Interviewer: The target is D,D-heptose 1,7-bisphosphate phosphatase, with this sequence: MKQKAIFLDRDGTLNIDHGYVHQIDDFEFIEGVIPTLRKLKQMGYLLVLVTNQSGIARGYFTEDQFLQLTEWFDWSLAEQGIDFDGLYYCPHHPDGIGEYKEDCDCRKPKAGMFIQAINDLNIDPTKSIMVGDKLEDLLAAENAGVKTKILVKTGKPVTDEGIKKADFVLDSLVDLPKML

The starting binder is a nanobody: QVQLQESGGGLVQAGGSLRLSCAASGSTSSILRTGWYRQAPGKEREFVAGIIRDVITDYADSVKGRFTISRDNAKNTVYLQMNSLKPEDTAVYYCAVKDSPSILRNRYAEKFMNYWGQGTQVTVSS

Computed backbone of the complex, before any changes:
């Protein structure tokens, strides 16, 4: 039986986008997100993080620092009864440095992280939802065949192009369970 | 595009120690995580220990406190230090790697590992 999933951007959707967030002290969950994630799991959705982390490619923080924050993120939610099913990131950028200088297939708006998650977790994209704060989030989801694309206002300012691409525009991820 | 060679296995008495090595060659810059697995005669292969790059480690309950996984980035080699060995640790030990950038709840499940070594025998006599 294929699974239904909520694909989630990190910065501006789950946490406040302070810019290049890579330390626990700088990570701040958006109000209401934690009980919302719990409700989405109770409704039978897999939770799948899909995040571009170009700060790694730009040298602003290390991949090791990101992985340590992500381990904390995973355990912090697990202590509150929320098991994320997959966490996917892209450390590359075409203008990056060293091993991270790459025009990869995983960086949104390309679909690589979504395709990997769909295969790993046996996801049905036609029963699945993407929630993000930027046009690139919605385009990546569309490129992966994800049916429902949702734009939230909790991160980057919404654009006319983002609104046109979105199936729904919400003030926050907190508003999603009401629609399901 | 990744090739793995295990070494360091052998015969040891209970209470003894061995250090296994998993040397990687090929497209090693893409390796995200490395895991050690073992298969005893007549049993399913099981997870032993894993490392994500060189910072996040995980261990099966049966080896916690006795085994230590580590990585030497200069040599593209992952080590499994096995102390206080018991006869029930007797198995063929395999290393495996995943080269895609993902962190899954079942992150060391065999189906997610892309490349496997050929295995090295560890025998612990009583």
């Amino acid at each position: 039986m294929k699974q239904k999933a909520i694909f989630l951007d990190r910065d501006g959707t789950l946490n406040i986008d302070h810019g290049y967030v890579h330390q626990i002290d700088d990570f701040e969950f958006i109000e209401g997100v934690i009980p919302t994630l719990r409700k989405l799991k109770q409704m039978g959705y897999l939770l799948v993080l899909v995040t571009n982390q170009s700060g790694i490619a730009r040298g602003y923080f290390t991949e090791d620092q990101f992985l340590q924050l992500t381990e904390w993120f995973d355990w912090s939610l697990a202590e509150q009864g929320i098991d994320f099913d997959g966490l996917y990131y892209c450390p590359h950028h075409p203008d990056g440095i060293g091993e991270y200088k790459e025009d990869c297939d995983c960086r949104k708006p390309k679909a690589g992280m979504f395709i990997q998650a769909i295969n790993d977790l046996n996801i049905d994209p036609t029963k699945s939802i993407m929630v993000g704060d930027k046009l690139e989030d919605l385009l990546a989801a569309e490129n992966a065949g994800v049916k429902t694309k949702i734009l939230v206002k909790t991160g980057k300012p919404v654009t006319d192009e983002g609104i046109k691409k979105a199936d729904f525009v919400l003030d926050s991820l907190v508003d999603l369970p009401k629609m399901l | 595009q990744v090739q793995l060679q295990e070494s360091g296995g052998g015969l040891v008495q209970a209470g003894g120690s061995l250090r296994l090595s998993c040397a990687a060659s090929g497209s090693t810059s893409s390796i995200l995580r490395t895991g050690w697995y073992r298969q005893a005669p007549g049993k399913e292969r099981e997870f032993v220990a894993g490392i994500i790059r060189d910072v996040i480690t995980d261990y099966a309950d049966s080896v916690k406190g006795r085994f230590t996984i580590s990585r030497d980035n200069a040599k593209n080699t992952v080590y499994l230090q096995m102390n206080s060995l018991k006869p029930e640790d007797t198995a063929v030990y395999y290393c495996a790697v995943k080269d895609s950038p993902s962190i899954l709840r079942n992150r060391y499940a065999e189906k997610f590992m892309n490349y496997w070594g050929q295995g090295t025998q560890v025998t612990v006599s009583s």

What is the site like?

Designer: Numbering runs sequentially along each chain, with no antibody scheme. The site includes a target strand, G86 to Y89, and loop residues such as D83, D85, P91, E99 and Y100. Helices contribute E63, D64, L67, E71, D120 and others, so the surface is largely acidic, with some hydrophobic patches. Every structure and binding effect here comes from computation rather than experiment.

Interviewer: What does the first step, R107G in CDR3, do?

Designer: R107G is predicted to leave binding about the same. Neither the starting nanobody nor this variant can be placed reliably on the target, so there are no contacts to interpret. The start remains the template, meaning the best design so far, on which the next mutation is made.

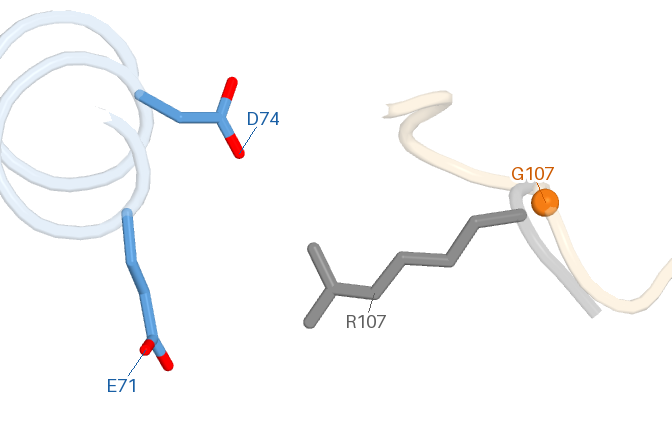
R107G is shown near target E71 and D74, with the old side chain gray, the new one orange and target residues blue. Each close-up shows one of several predicted models, with close polar atoms joined by dashes; the text goes by what most predictions agree on, which may be fewer bonds.

Interviewer: And P101H, in the same loop?

Designer: P101H is predicted to boost binding, and it enters the template. A credible pose appears, with binder H101 hydrogen bonding to target E63 and resting against target Y89 and P91. Its backbone also pairs with that of Y89. Histidine supplies a polar ring and a backbone NH, both absent from proline, which may help the loop settle along the target strand.

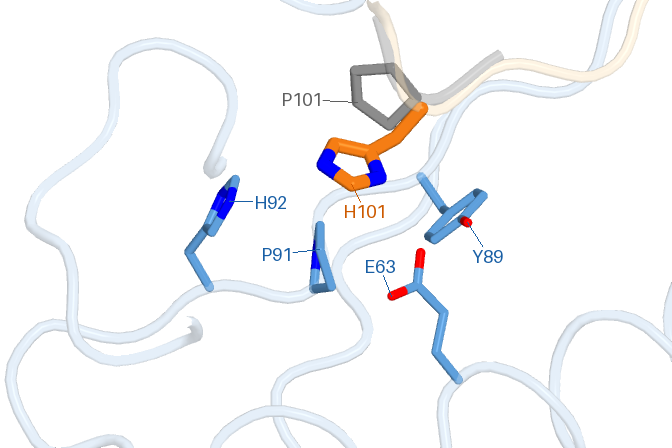
P101H is shown with target E63, Y89, P91 and H92.

Interviewer: What about H101T/R105I/F112R, all in CDR3?

Designer: Together they are predicted to diminish binding greatly, and the pose becomes uncertain. Besides replacing the histidine, they remove binder R105, which forms salt bridges with target D74 and D83, and binder F112, which lies against target D120. Three contact points change at once, so I can't assign the loss to one.

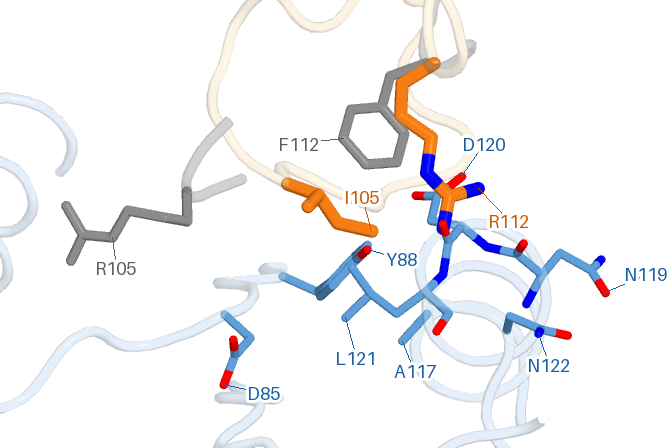
R105I and F112R are laid onto the earlier design's pose, near target D85, Y88, D120 and L121.

Interviewer: How does L104P in CDR3 fare?

Designer: It boosts predicted binding and is carried forward. The leucine rests on target Y88, whereas the proline only grazes target D85, G86, Y88, D120 and L121. Elsewhere, binder I103 loses contact with target T70, and binder D58 comes near the similarly charged target E71. These contacts don't explain the gain. Proline restricts the backbone, so it may hold the loop in a suitable shape.

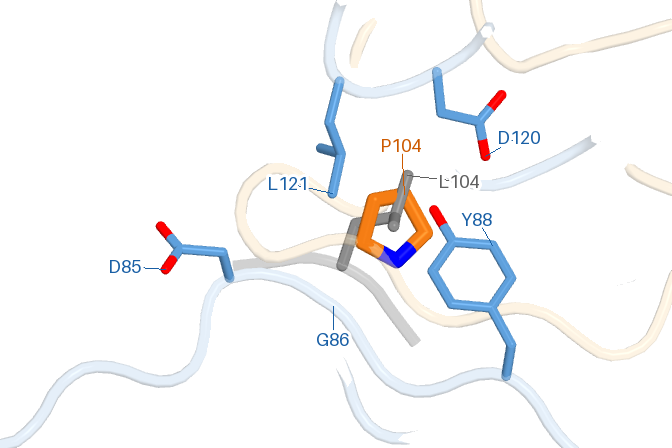
L104P is shown with target D85, G86, Y88, D120 and L121.

Interviewer: And K98R, at the start of CDR3?

Designer: K98R is predicted to boost binding, so the template takes it. The lysine only brushes target Q116, but the arginine forms a salt bridge with target D120. Both are positive, which suggests that the benefit lies in arginine's longer reach and its broad guanidinium group, well shaped to meet a carboxylate.

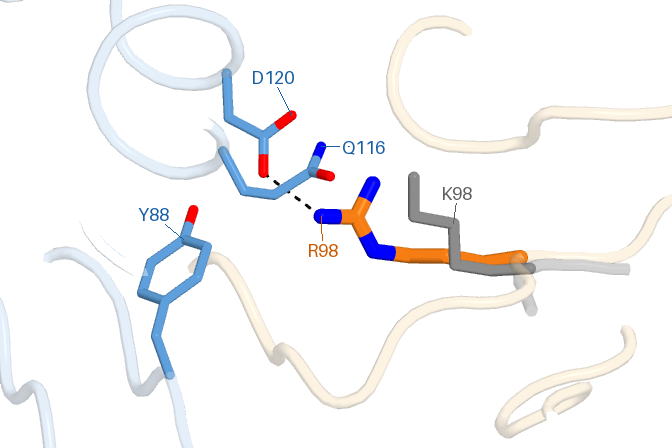
K98R is shown with target Y88, Q116 and D120.

Interviewer: What happens with V55I/S102T/F112L, spanning CDR2 and CDR3?

Designer: Predicted binding diminishes sharply. Binder residue 55 still touches target D64, and binder residue 112 still touches target D120. The threonine keeps serine's contact with target Y88 and adds target Q116, while binder I52 loses its contact with target L67. These modest shifts don't reveal which mutation is responsible.

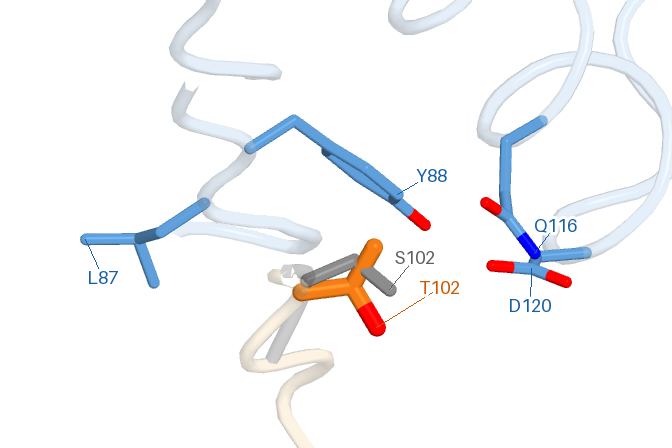
S102T is shown with target L87, Y88, Q116 and D120.

Interviewer: What does F112W do alone?

Designer: It is predicted to diminish binding greatly. Tryptophan lies against target D120 just as phenylalanine does, so the contacts offer no explanation. The larger ring may be harder to accommodate in this part of CDR3. The template keeps F112.

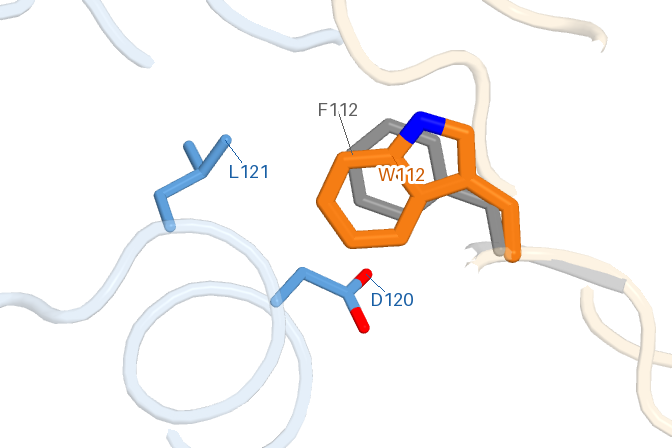
F112W is shown with target D120 and L121.

Interviewer: Over in CDR1, what about L32V?

Designer: Predicted binding is essentially unchanged, and the leucine stays. It skims target E63, L67 and Y89, while the shorter valine skims only E63 and Y89. So light a contact with L67 seems to matter little in this template.

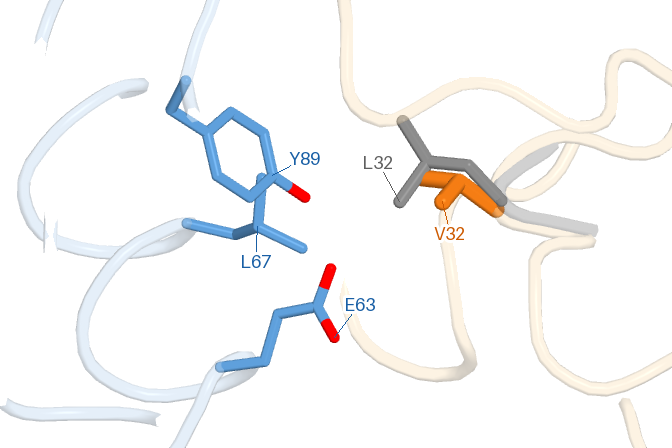
L32V is shown with target E63, L67 and Y89.

Interviewer: And L32Y?

Designer: That mutation is predicted to diminish binding. Tyrosine trades leucine's glancing contacts for packing and a hydrogen bond with target Y89, which looks favorable and doesn't account for the loss. Since valine is tolerated, I'd infer that fitting a large polar ring here costs more than the new bond returns.

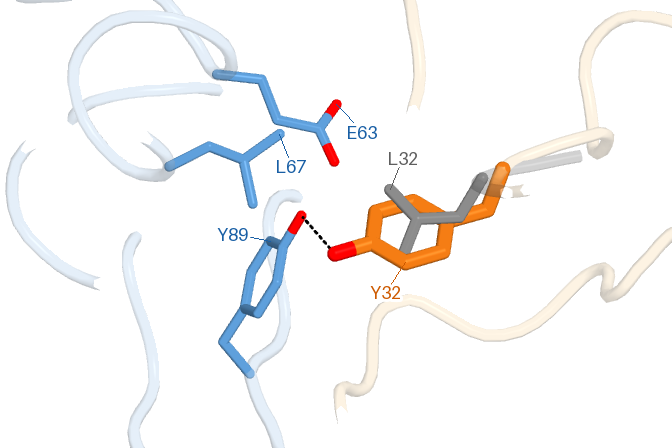
L32Y is shown with target E63, L67 and Y89.

Interviewer: What does S102T do by itself?

Designer: By itself it greatly diminishes predicted binding. Threonine again touches target Q116 as well as Y88. Further along CDR3, binder R105 loses the salt bridge it has with target D85 in this template, though it also escapes the like charge of target K41. One added methyl group may be enough to shift the loop. This could account for the loss with V55I/S102T/F112L, without showing that the other two mutations are harmless.

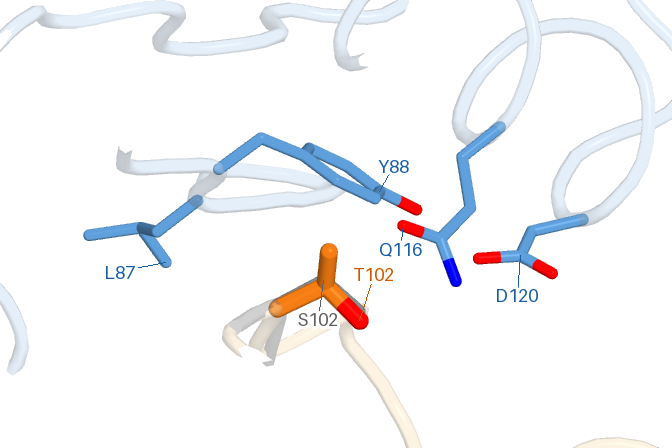
S102T is shown with target L87, Y88, Q116 and D120.

Interviewer: How about S102H?

Designer: S102H is also predicted to diminish binding steeply. Histidine keeps the contact with target Y88 and adds a hydrogen bond to target D120, so its contacts alone don't explain the result. Like threonine, it is larger than serine, and space beside the target strand may be tight.

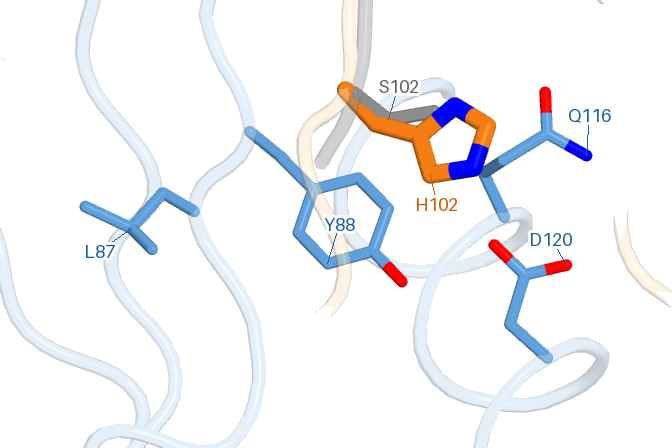
S102H is shown with target L87, Y88, Q116 and D120.

Interviewer: What comes of V55F/R98L/R105K?

Designer: The combination is predicted to diminish binding severely, leaving no dependable pose. In the template, binder V55 touches target D64, binder R98 pairs with target D120, and binder R105 engages target D83 and D85. Leucine cannot make R98's salt bridge, which is a plausible cause, but this step doesn't separate the mutations.

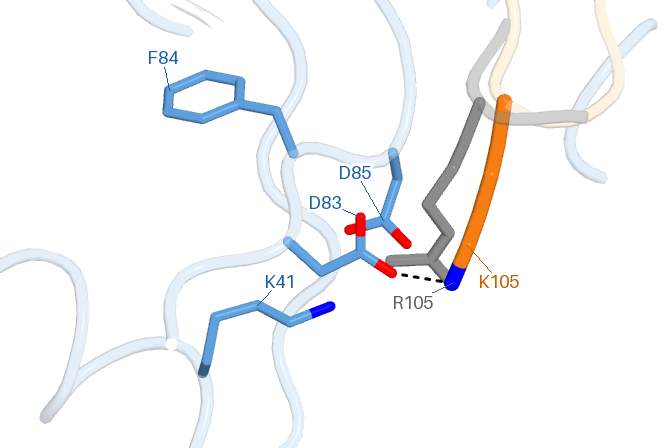
R105K is shown with target K41, D83, F84 and D85.

Interviewer: And S102R?

Designer: It strongly diminishes predicted binding. Where the template sets its serine against target Y88, this variant can't be placed with confidence. A positive charge might seem suited to the nearby target D120, but the result fits the idea that size matters more at this position.

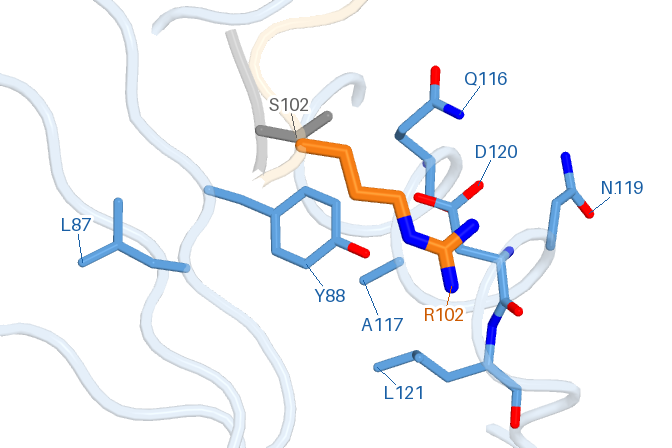
S102R is laid onto the earlier design's pose, near target L87, Y88, Q116 and D120.

Interviewer: What comes of S29F/R33I/R105K, spanning CDR1 and CDR3?

Designer: This set is predicted to boost binding greatly, and all three join the template. Binder S29 only grazes target E99, whereas F29 lies against target E99 and Y100. Binder residue 33 has no persistent target contact as either arginine or isoleucine.

At binder position 105, arginine has a salt bridge with target D85 and a hydrogen bond to the backbone of target D83. Lysine forms salt bridges with both aspartates and keeps the backbone pairing with D85, though it remains near target K41. Its compact charged tip may fit that acidic pair better, but no single mutation can be credited from this step.

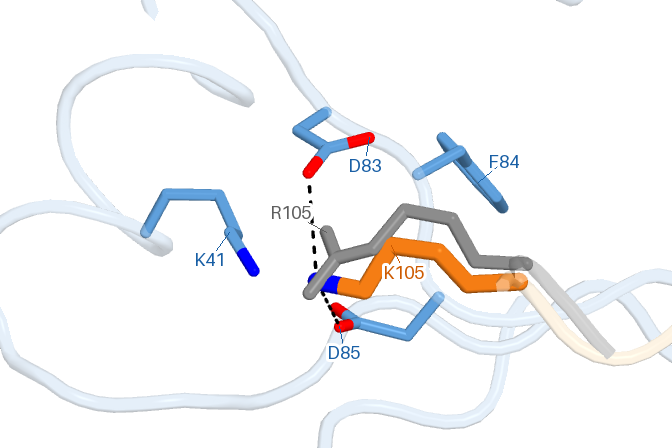
R105K is shown with target K41, D83, F84 and D85.

Interviewer: How does S102E/K105T/K111H, within CDR3, compare?

Designer: It is expected to diminish binding greatly, and no reliable pose remains. Glutamate brings bulk and negative charge where serine meets target Y88, threonine cannot form salt bridges with target D83 and D85, and histidine replaces a lysine that brushes target D120. Making the loop less positive probably suits this acidic surface poorly, although the individual effects are unresolved.

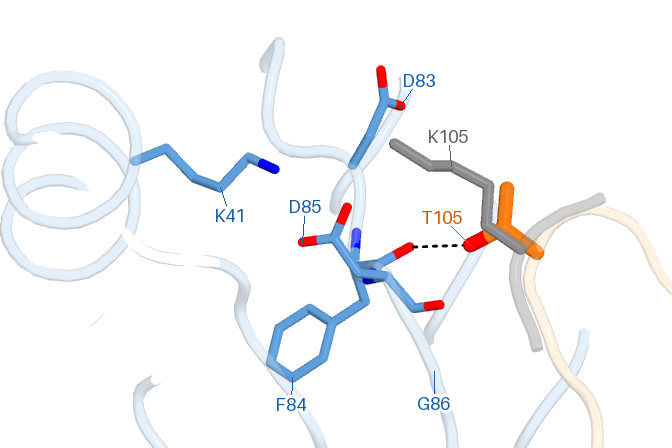
K105T is shown with target K41, D83, F84, D85 and G86.

Interviewer: What about R107I?

Designer: R107I is predicted to diminish binding. The template's arginine forms a salt bridge with target E71, while isoleucine finds no lasting contact, so the lost charge pair is the likely cause. R107G may make no difference in the starting design because that design has no settled pose to support such a bridge.

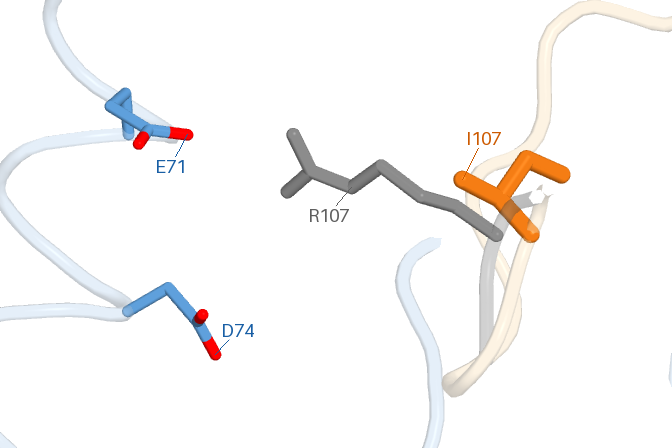
R107I is shown with target E71 and D74.

Interviewer: And F29S, which restores the starting residue in CDR1?

Designer: Predicted binding stays about level, and the template keeps F29. Serine gives up the packing against target E99 and Y100 for a faint touch on E99, apparently at little cost. The large gain from S29F/R33I/R105K therefore seems to come from R33I, R105K or both.

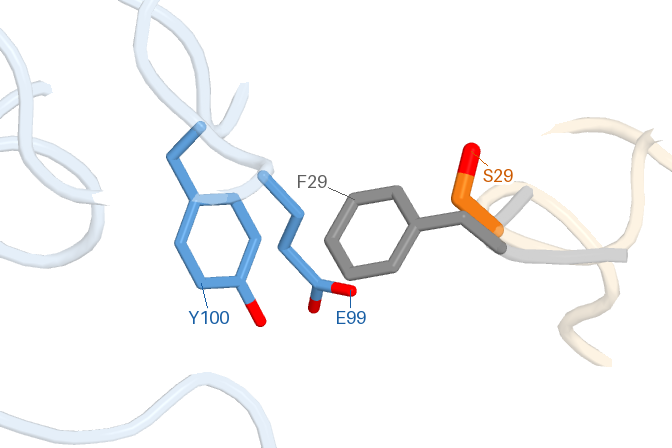
F29S is shown with target E99 and Y100.

Interviewer: What does F29Y do?

Designer: It too is predicted to leave binding much as it is. Tyrosine holds no consistent target contact, again suggesting that phenylalanine's packing against target E99 and Y100 is dispensable.

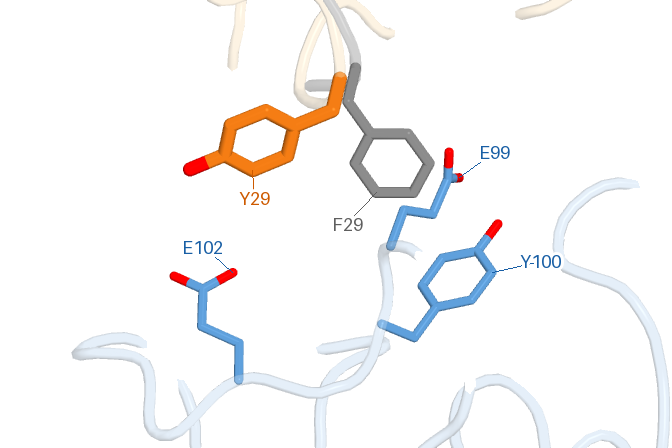
F29Y is shown with target E99, Y100 and E102.

Interviewer: Which design comes out best overall?

Designer: The one carrying S29F/R33I/K98R/P101H/L104P/R105K: QVQLQESGGGLVQAGGSLRLSCAASGSTFSILITGWYRQAPGKEREFVAGIIRDVITDYADSVKGRFTISRDNAKNTVYLQMNSLKPEDTAVYYCAVRDSHSIPKNRYAEKFMNYWGQGTQVTVSS

It is predicted to bind far better than the start, with a confidently modelled interface. CDR3 follows the target strand, with binder H101, I103 and K105 making backbone hydrogen bonds to target Y89, L87 and D85, respectively. CDR2 meets a helix, where binder R53 forms salt bridges with target E63 and D64. Binder I52 and I56, along with L32 from CDR1, gather around target L67.

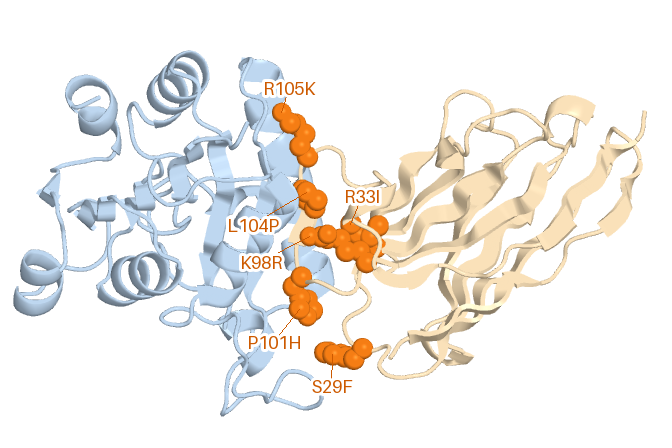
The whole final complex is shown with the target pale blue, the binder pale orange and side chains that differ from the start as orange spheres.

Interviewer: So what does this target want from a binder?

Designer: The predictions favor a CDR3 that pairs with the target's backbone and places positive side chains at its acids. On the binder, that means arginine at 98 for target D120, arginine at 107 for target E71, and probably lysine at 105 for target D83 and D85, though its benefit isn't separated from that of I33. They also favor histidine at 101, a small serine at 102, proline at 104 and phenylalanine at 112. The binder's hydrophobic contacts around target L67 and its R53 salt bridges complete the modelled interface, although no step isolates a CDR2 residue. Binder position 29 is permissive.

They disfavor enlarging binder residue 102, putting tryptophan at 112 or tyrosine at 32, and stripping positive charge from CDR3. At 32 and 102, even a new hydrogen bond comes with weaker predicted binding, so fit appears to matter more there than an extra contact.